Q: The target is an archaeal CRISPR-associated protein of the Cas5 family. Its sequence is: MEVLRATIRAMTASFRYPMFMVGYQPTYRVPPISTVYGLLSAAKGEKVYLQDLQIGYDFVAEGRGLDLERIHIYGDAKKTRPVTFQGTDVINRDFLYNCTLTLYLTDMRFREYLKRPRYNLLLGRQSDLAWVEALDPVTLIEQESVEIQNTIVPFTGDIPGQVVSLPSDFTDEAERRPLRVMPYCIVDSPQTVSPGYLDPERNVGVYLHDFRD

The starting minibinder, 67 residues long, is: MIDFEQLKYMLKNLDEEERRQFISFVLSFVMTFKALFGDEENFEELFEEQLNESFQIFYKAFEKKRQ

Predicted complex (target, then binder):
Amino acid sequence: MEVLRATIRAMTASFRYPMFMVGYQPTYRVPPISTVYGLLSAAKGEKVYLQDLQIGYDFVAEGRGLDLERIHIYGDAKKTRPVTFQGTDVINRDFLYNCTLTLYLTDMRFREYLKRPRYNLLLGRQSDLAWVEALDPVTLIEQESVEIQNTIVPFTGDIPGQVVSLPSDFTDEAERRPLRVMPYCIVDSPQTVSPGYLDPERNVGVYLHDFRD
Amino acid sequence: MIDFEQLKYMLKNLDEEERRQFISFVLSFVMTFKALFGDEENFEELFEEQLNESFQIFYKAFEKKRQ
Repeated sequence: MEVLRATIRAMTASFRYPMFMVGYQPTYRVPPISTVYGLLSAAKGEKVYLQDLQIGYDFVAEGRGLDLERIHIYGDAKKTRPVTFQGTDVINRDFLYNCTLTLYLTDMRFREYLKRPRYNLLLGRQSDLAWVEALDPVTLIEQESVEIQNTIVPFTGDIPGQVVSLPSDFTDEAERRPLRVMPYCIVDSPQTVSPGYLDPERNVGVYLHDFRD
Repeated sequence: MIDFEQLKYMLKNLDEEERRQFISFVLSFVMTFKALFGDEENFEELFEEQLNESFQIFYKAFEKKRQ
């Protein structure tokens, strides 16, 4: 299967999944699927829907940092009362640094979109600027079994890792809305999936997400 | 509807990793589902239906490991 492999770099990245707070705000080690599609939409200059193409990716960072932010707390704003400064609070923020996203796309037209992005590419917040280091056509080899890591896949129970719930199905209409929330597994260490694809140049497994149907 | 007999059986028999996965699944499902569908008129019906579907995915994985 011929695909586009995009090598995308960022000095910093941060990913927030929908989750409960228990003491601090961690960043996950891989972007959620929606963040990747947001990056593709920025490159194209119009919204890219989950059904428009298949994607696979892995994400690595040199390290993780902890940042402390001071926030200002103001009183309730009401029509008859001015907002008043109430105090300062500090929150912990994780971020990843020296990051590489290796992205596999089944739509080769994205070579031009990523070569000349319509808007800035981001891997997190507005300050988490990303750039394209390489764009390579690659022939993925379908295999009955491959090893994957540093990625996210649908939860099946065969793979250890953190489970997160993400939108998975969308309407066929022009304004595609999520219809379902499904479990996914964040894969940090090498794990076997069946079936999968191999990138023979990197000798790494690729799971292609397919939201068509 | 959640099958409470399946839920009870599973909760009694989860290992440590499975328990962490289940807690993370439930918390993220509630937050994600509310963010996406919190304003729907039929929210409660949708929530129960989709939570049950996702629970069955988790329960089947739990059972498969024990065979």

Where do they meet?

A: Binder helices 2 and 3 cover the target's strand residues V163 to P167 and L179 to P183, plus nearby loops. All structures and binding outcomes here are a model's predictions, not measurements. Each design mutates the incumbent, the best binder so far.

Q: What do L27I and F33M do? Binder L27 has no steady contact, and F33 rests on target V181.

A: The pair is predicted to be advantageous and is carried forward. M33 still meets V181, I27 has no steady partner, and some hydrogen bonds elsewhere disappear, so the contacts don't explain the gain.

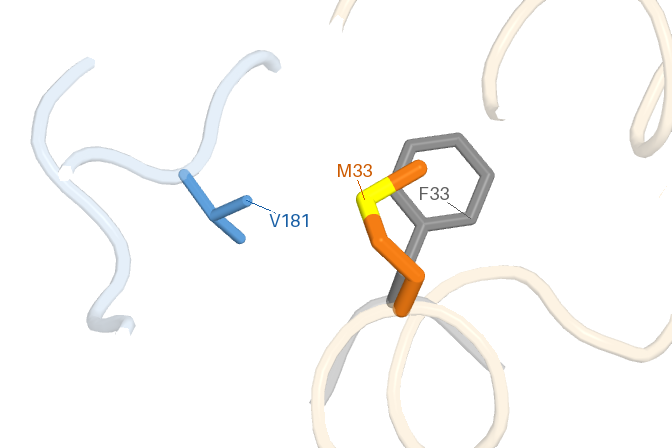
F33M beside target V181, with the old side chain gray, the new one orange and target residues blue. The close-ups each come from a single predicted structure, whose polar contacts are dashed; only those that persist from model to model count as bonds in the text.

Q: And F37N, E53K and K65T? F37 touches target P178 and L179, E53 forms a salt bridge with R180, and K65 grazes G157.

A: Predicted affinity is lower. N37 keeps P178 and hydrogen-bonds to L179's backbone, but K53 loses R180. Charge repulsion or reduced hydrophobic cover could be responsible.

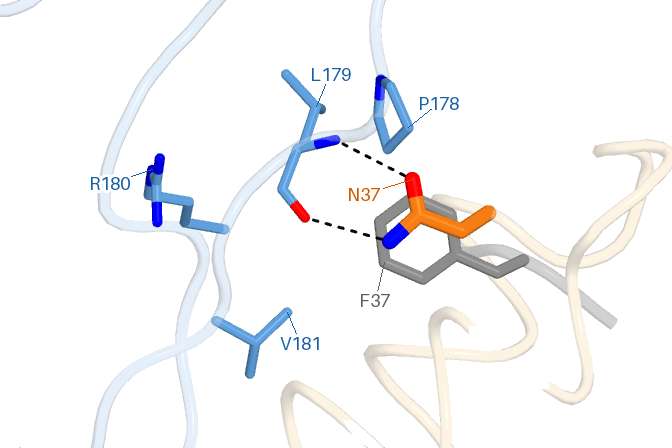
F37N with target P178, L179, R180 and V181.

Q: What about F29I? F29 lies against target S165 and V181.

A: It is predicted to be tolerated, leaving the incumbent in place. I29 touches both, though a backbone hydrogen bond to S165 goes. The aromatic ring seems dispensable.

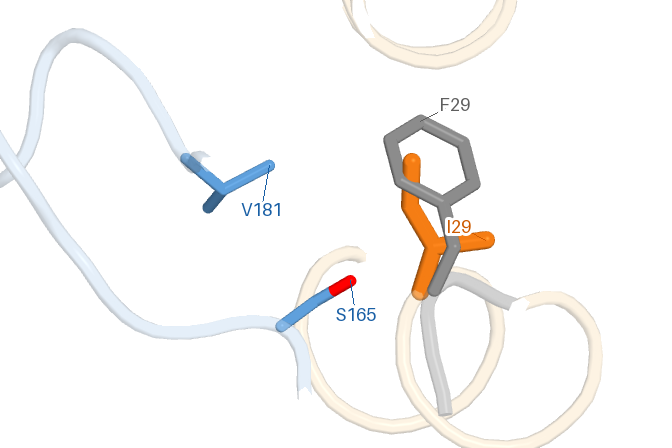
F29I with target S165 and V181.

Q: What of E17I, Q21M and F29D? E17 hydrogen-bonds to the target backbone at G161, Q21 at I159 and G161, and F29 covers V181.

A: This design underperforms in silico. Those hydrogen bonds vanish, although binder M21 meets target F155, P160 and V163. D29 bonds to S165 but leaves V181. Any of these losses may matter.

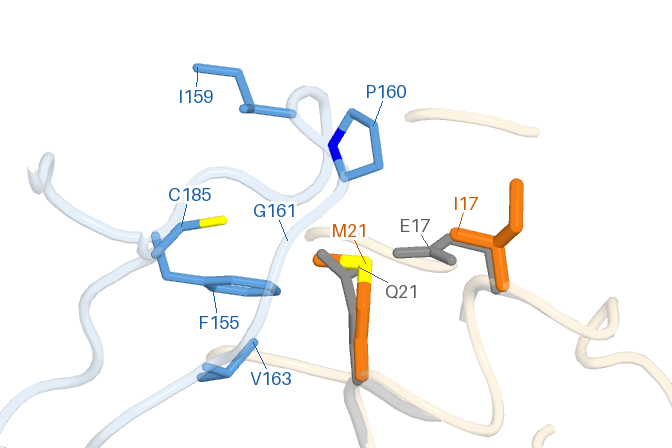
Q21M and E17I near target I159, P160, G161 and V163.

Q: How about Q21I with S24H? Besides its loop bonds, Q21 touches target V163, whose backbone bonds to binder S24.

A: Predicted affinity is far lower. I21 keeps only V163, and H24 bonds to target Q162 instead. Losing polar anchors on the target backbone is a plausible cause.

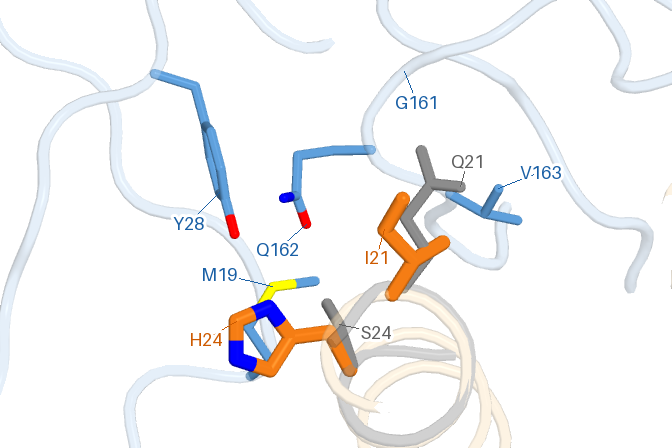
Q21I and S24H near target G161, Q162 and V163, with the old binder laid onto the new pose.

Q: And Q21F alone, replacing that partner of target I159, G161 and V163?

A: It is predicted to be severely damaging. No reliable placement emerges, so the new contacts are unknown. Phenylalanine's bulk and inability to replace the amide's hydrogen bonds may both count.

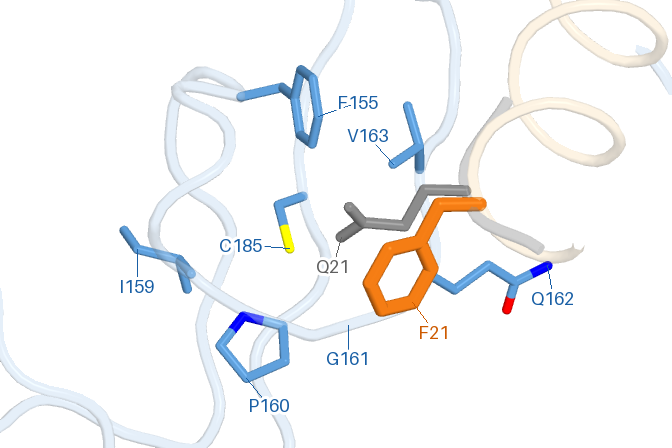
Q21F near target I159, G161 and V163.

Q: What about S28T, M31F and T32E? S28 touches target V164 and S165, M31 touches M19, and T32 touches P18 and V181 while bonding to S165's backbone.

A: This design outperforms in silico and becomes the incumbent. T28 keeps serine's contacts, F31 adds P18, and E32 trades the S165 bond for contact with P167. Binder F25 gains backbone bonds to V163 and S165. A fuller fit may help, though no mutation can be credited separately.

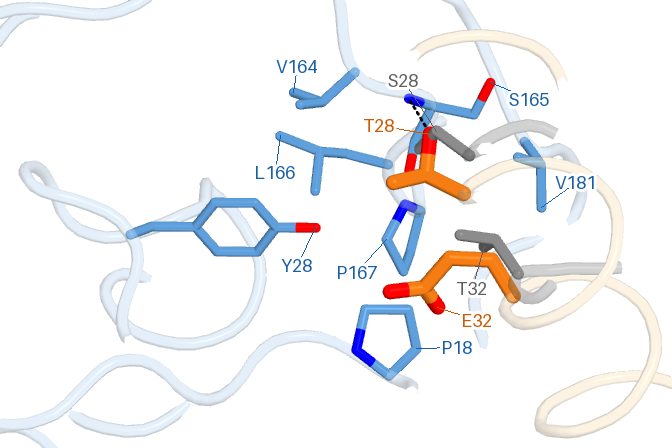
S28T and T32E with target P18, V164, S165, P167 and V181.

Q: What does F29S do, where the ring meets target S165 and V181?

A: Predicted affinity is much lower. S29 hydrogen-bonds to S165 but abandons V181. Like the isoleucine and aspartate results, this suggests the position needs hydrophobic bulk.

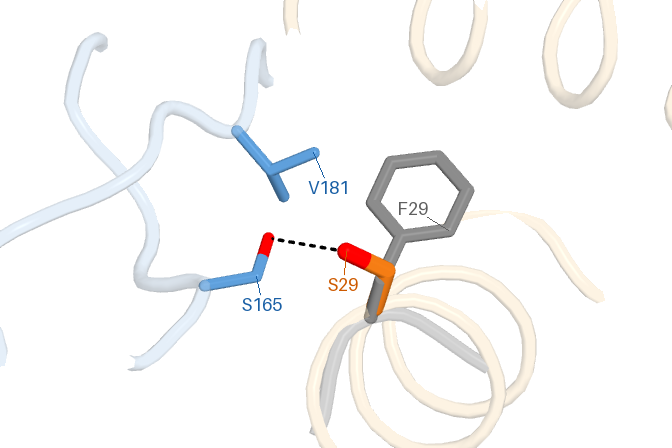
F29S with target S165 and V181.

Q: And I27E, T28W and F37E? I27 now touches target M19, T28 bonds to S165's backbone, and F37 touches L179.

A: Together they are predicted to be very damaging. E27 shifts to target F20, W28 reaches target Y17, P18 and Y28 but loses its bond, and E37 has no steady contact. Crowding, or charges replacing hydrophobic groups, could explain it.

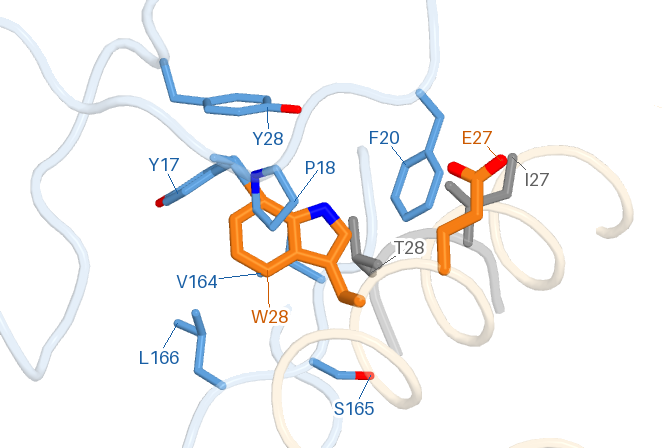
T28W and I27E near target Y17, P18, F20, Y28 and S165.

Q: What about F25R? F25 lies against target V163 and P183, with backbone bonds to V163 and S165.

A: It underperforms badly in silico. R25 keeps all those contacts, so they offer no explanation. Placing a charge in a hydrophobic patch may be the cost.

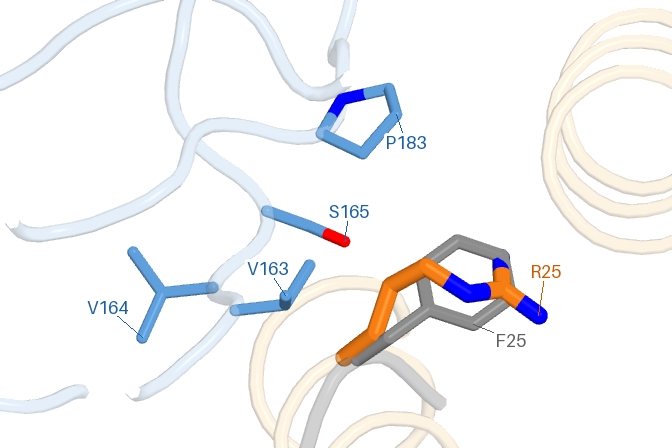
F25R with target V163, S165 and P183.

Q: And E53D? E53 now only brushes target R180.

A: Predicted affinity is about the same, so the incumbent stays. D53 forms a salt bridge with R180, perhaps worth little because water competes for both charges.

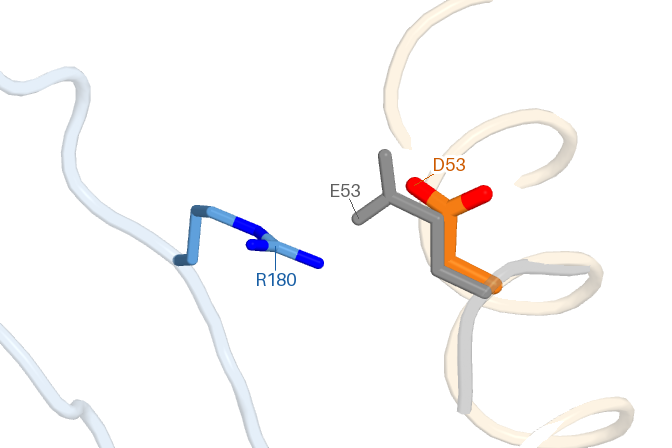
E53D with target R180.

Q: How do Q21W, F25D and L36W fare? Q21 meets target G161 and V163, F25 covers V163 and P183, and L36 touches P167 and P178.

A: The combination is predicted to be highly damaging. W21 retains a G161 bond and adds F155 and P160. D25 loses P183 and the V163 backbone bond, while W36 loses a backbone bond to target R177. Charge at position 25 is again a suspect, as is tryptophan's bulk.

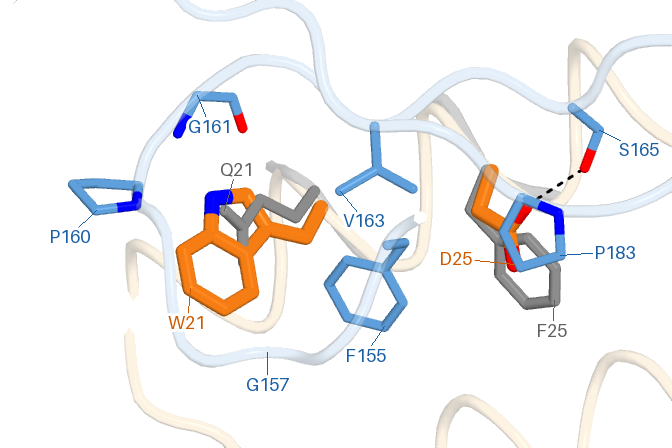
Q21W and F25D near target F155, G161, V163, S165 and P183.

Q: What of E32I and F37Y? E32 touches target P18, P167 and V181, and F37 touches L179.

A: Predicted affinity is lower. I32 keeps the same partners, while Y37 leans on P178 and bonds to L179's backbone. Asparagine and glutamate there also give up packing against L179, which may matter, though no design isolates it.

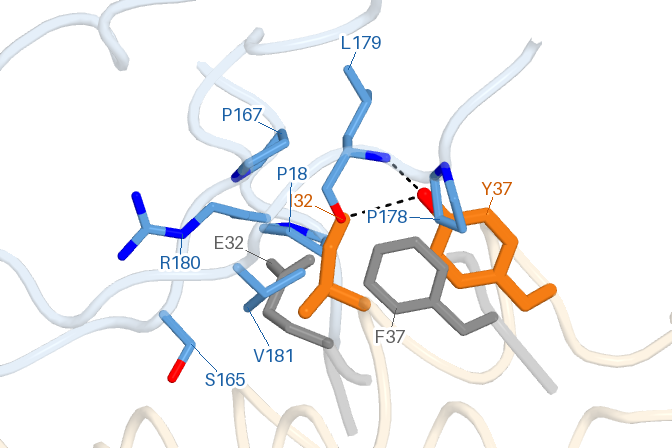
E32I and F37Y with target P18, P167, P178, L179 and V181.

Q: And E17L with I57Y? E17 rests on target P160, and I57 on P183.

A: The pair underperforms in silico. Both contacts persist and Y57 adds M182, so the contacts leave the decline unexplained.

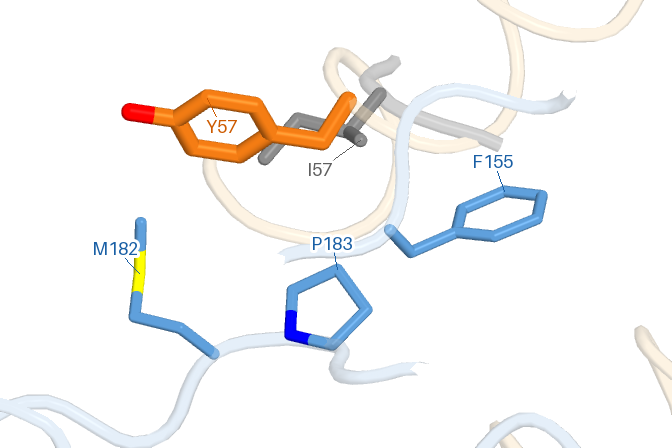
I57Y with target F155, M182 and P183.

Q: What about Q21I with I57V? Q21 bonds to target G161 and touches V163, while I57 touches P183.

A: Predicted affinity is far lower. I21 loses the bond, V57 moves to F155, and binder F25 loses hold of V163. Glutamine may help position this stretch of helix.

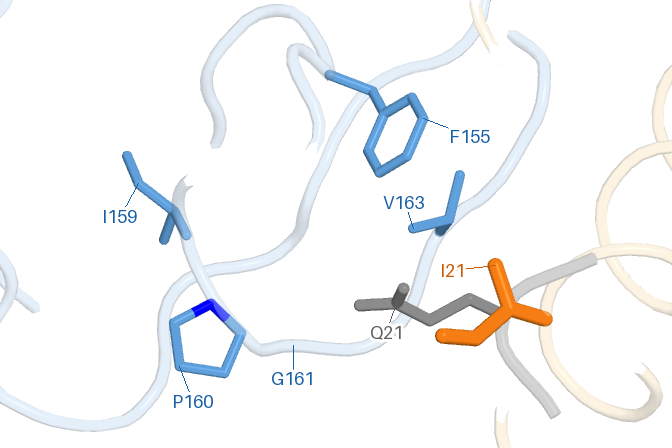
Q21I near target P160, G161 and V163.

Q: And F25M, replacing the ring against target V163 and P183?

A: It is predicted to be advantageous and joins the incumbent. M25 keeps the same contacts and backbone bonds. A flexible, uncharged side chain may fit more comfortably, though the contacts don't show why.

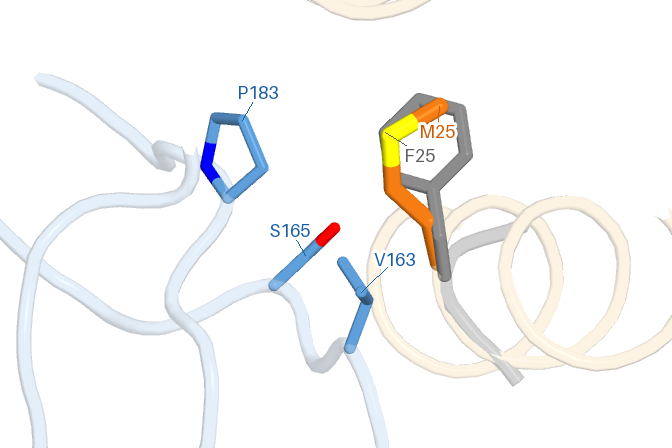
F25M with target V163, S165 and P183.

Q: What do Q21L, F31Y and K64F do? Q21 bonds to target G161, F31 covers P18 and M19, and K64 pairs with D158.

A: This design greatly underperforms in silico. L21 touches Q162 and V163 without the bond, Y31 loses M19, and F64 cannot form the salt bridge. Binder M25 also loses its V163 backbone bond. These losses probably add up.

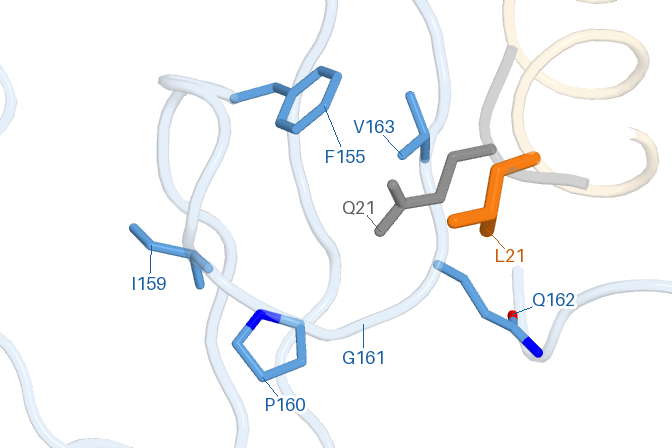
Q21L near target G161, Q162 and V163.

Q: How about K65R? K65 skims target G157.

A: It is predicted to be tolerated, and the incumbent stands. R65 bonds to G157's backbone, apparently too peripheral a contact to matter much.

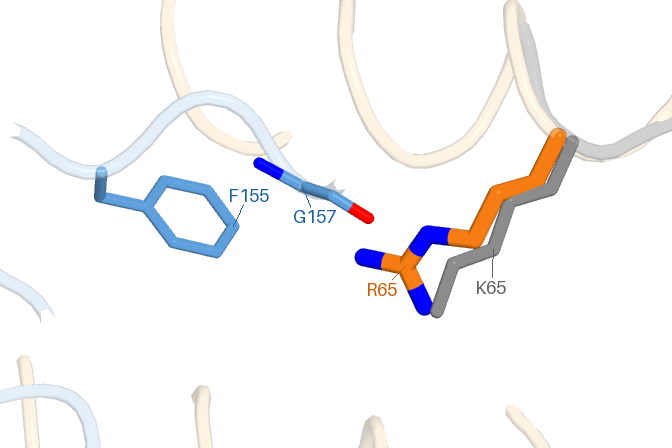
K65R with target F155 and G157.

Q: Which design is best overall?

A: The one carrying F25M, L27I, S28T, M31F, T32E and F33M. Its predicted affinity is far higher than the starting binder's, and its interface is confidently modelled. Its sequence is: MIDFEQLKYMLKNLDEEERRQFISMVITFVFEMKALFGDEENFEELFEEQLNESFQIFYKAFEKKRQ

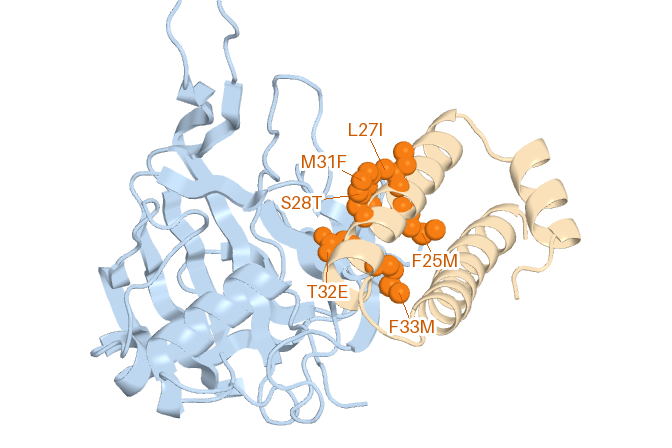
The final complex, with the target pale blue, the binder pale orange and side chains that differ from the start as orange spheres.

Q: So what does this target want from a binder?

A: The predictions favor a helix that hydrogen-bonds to the target backbone at G161, V163 and S165 while covering the neighboring hydrophobic surface. Single mutations give the clearest evidence: glutamine over phenylalanine at binder position 21, a hydrophobic residue at 25, preferably methionine, and phenylalanine or isoleucine at 29 against target V181. Grouped mutations support binder I27, T28, F31, E32 and M33 around target P18, M19, S165 and V181, and keeping F37 against target L179.

On helix 3, the best design retains Q50's backbone bonds, I57 against target P183, and salt bridges from E53 and K64, though conservative swaps at 53 and 65 change little. The predictions favor avoiding charge at 25, small polar residues at 29, and hydrophobic replacements for Q21, since every design carrying one underperforms, even when it gains contacts.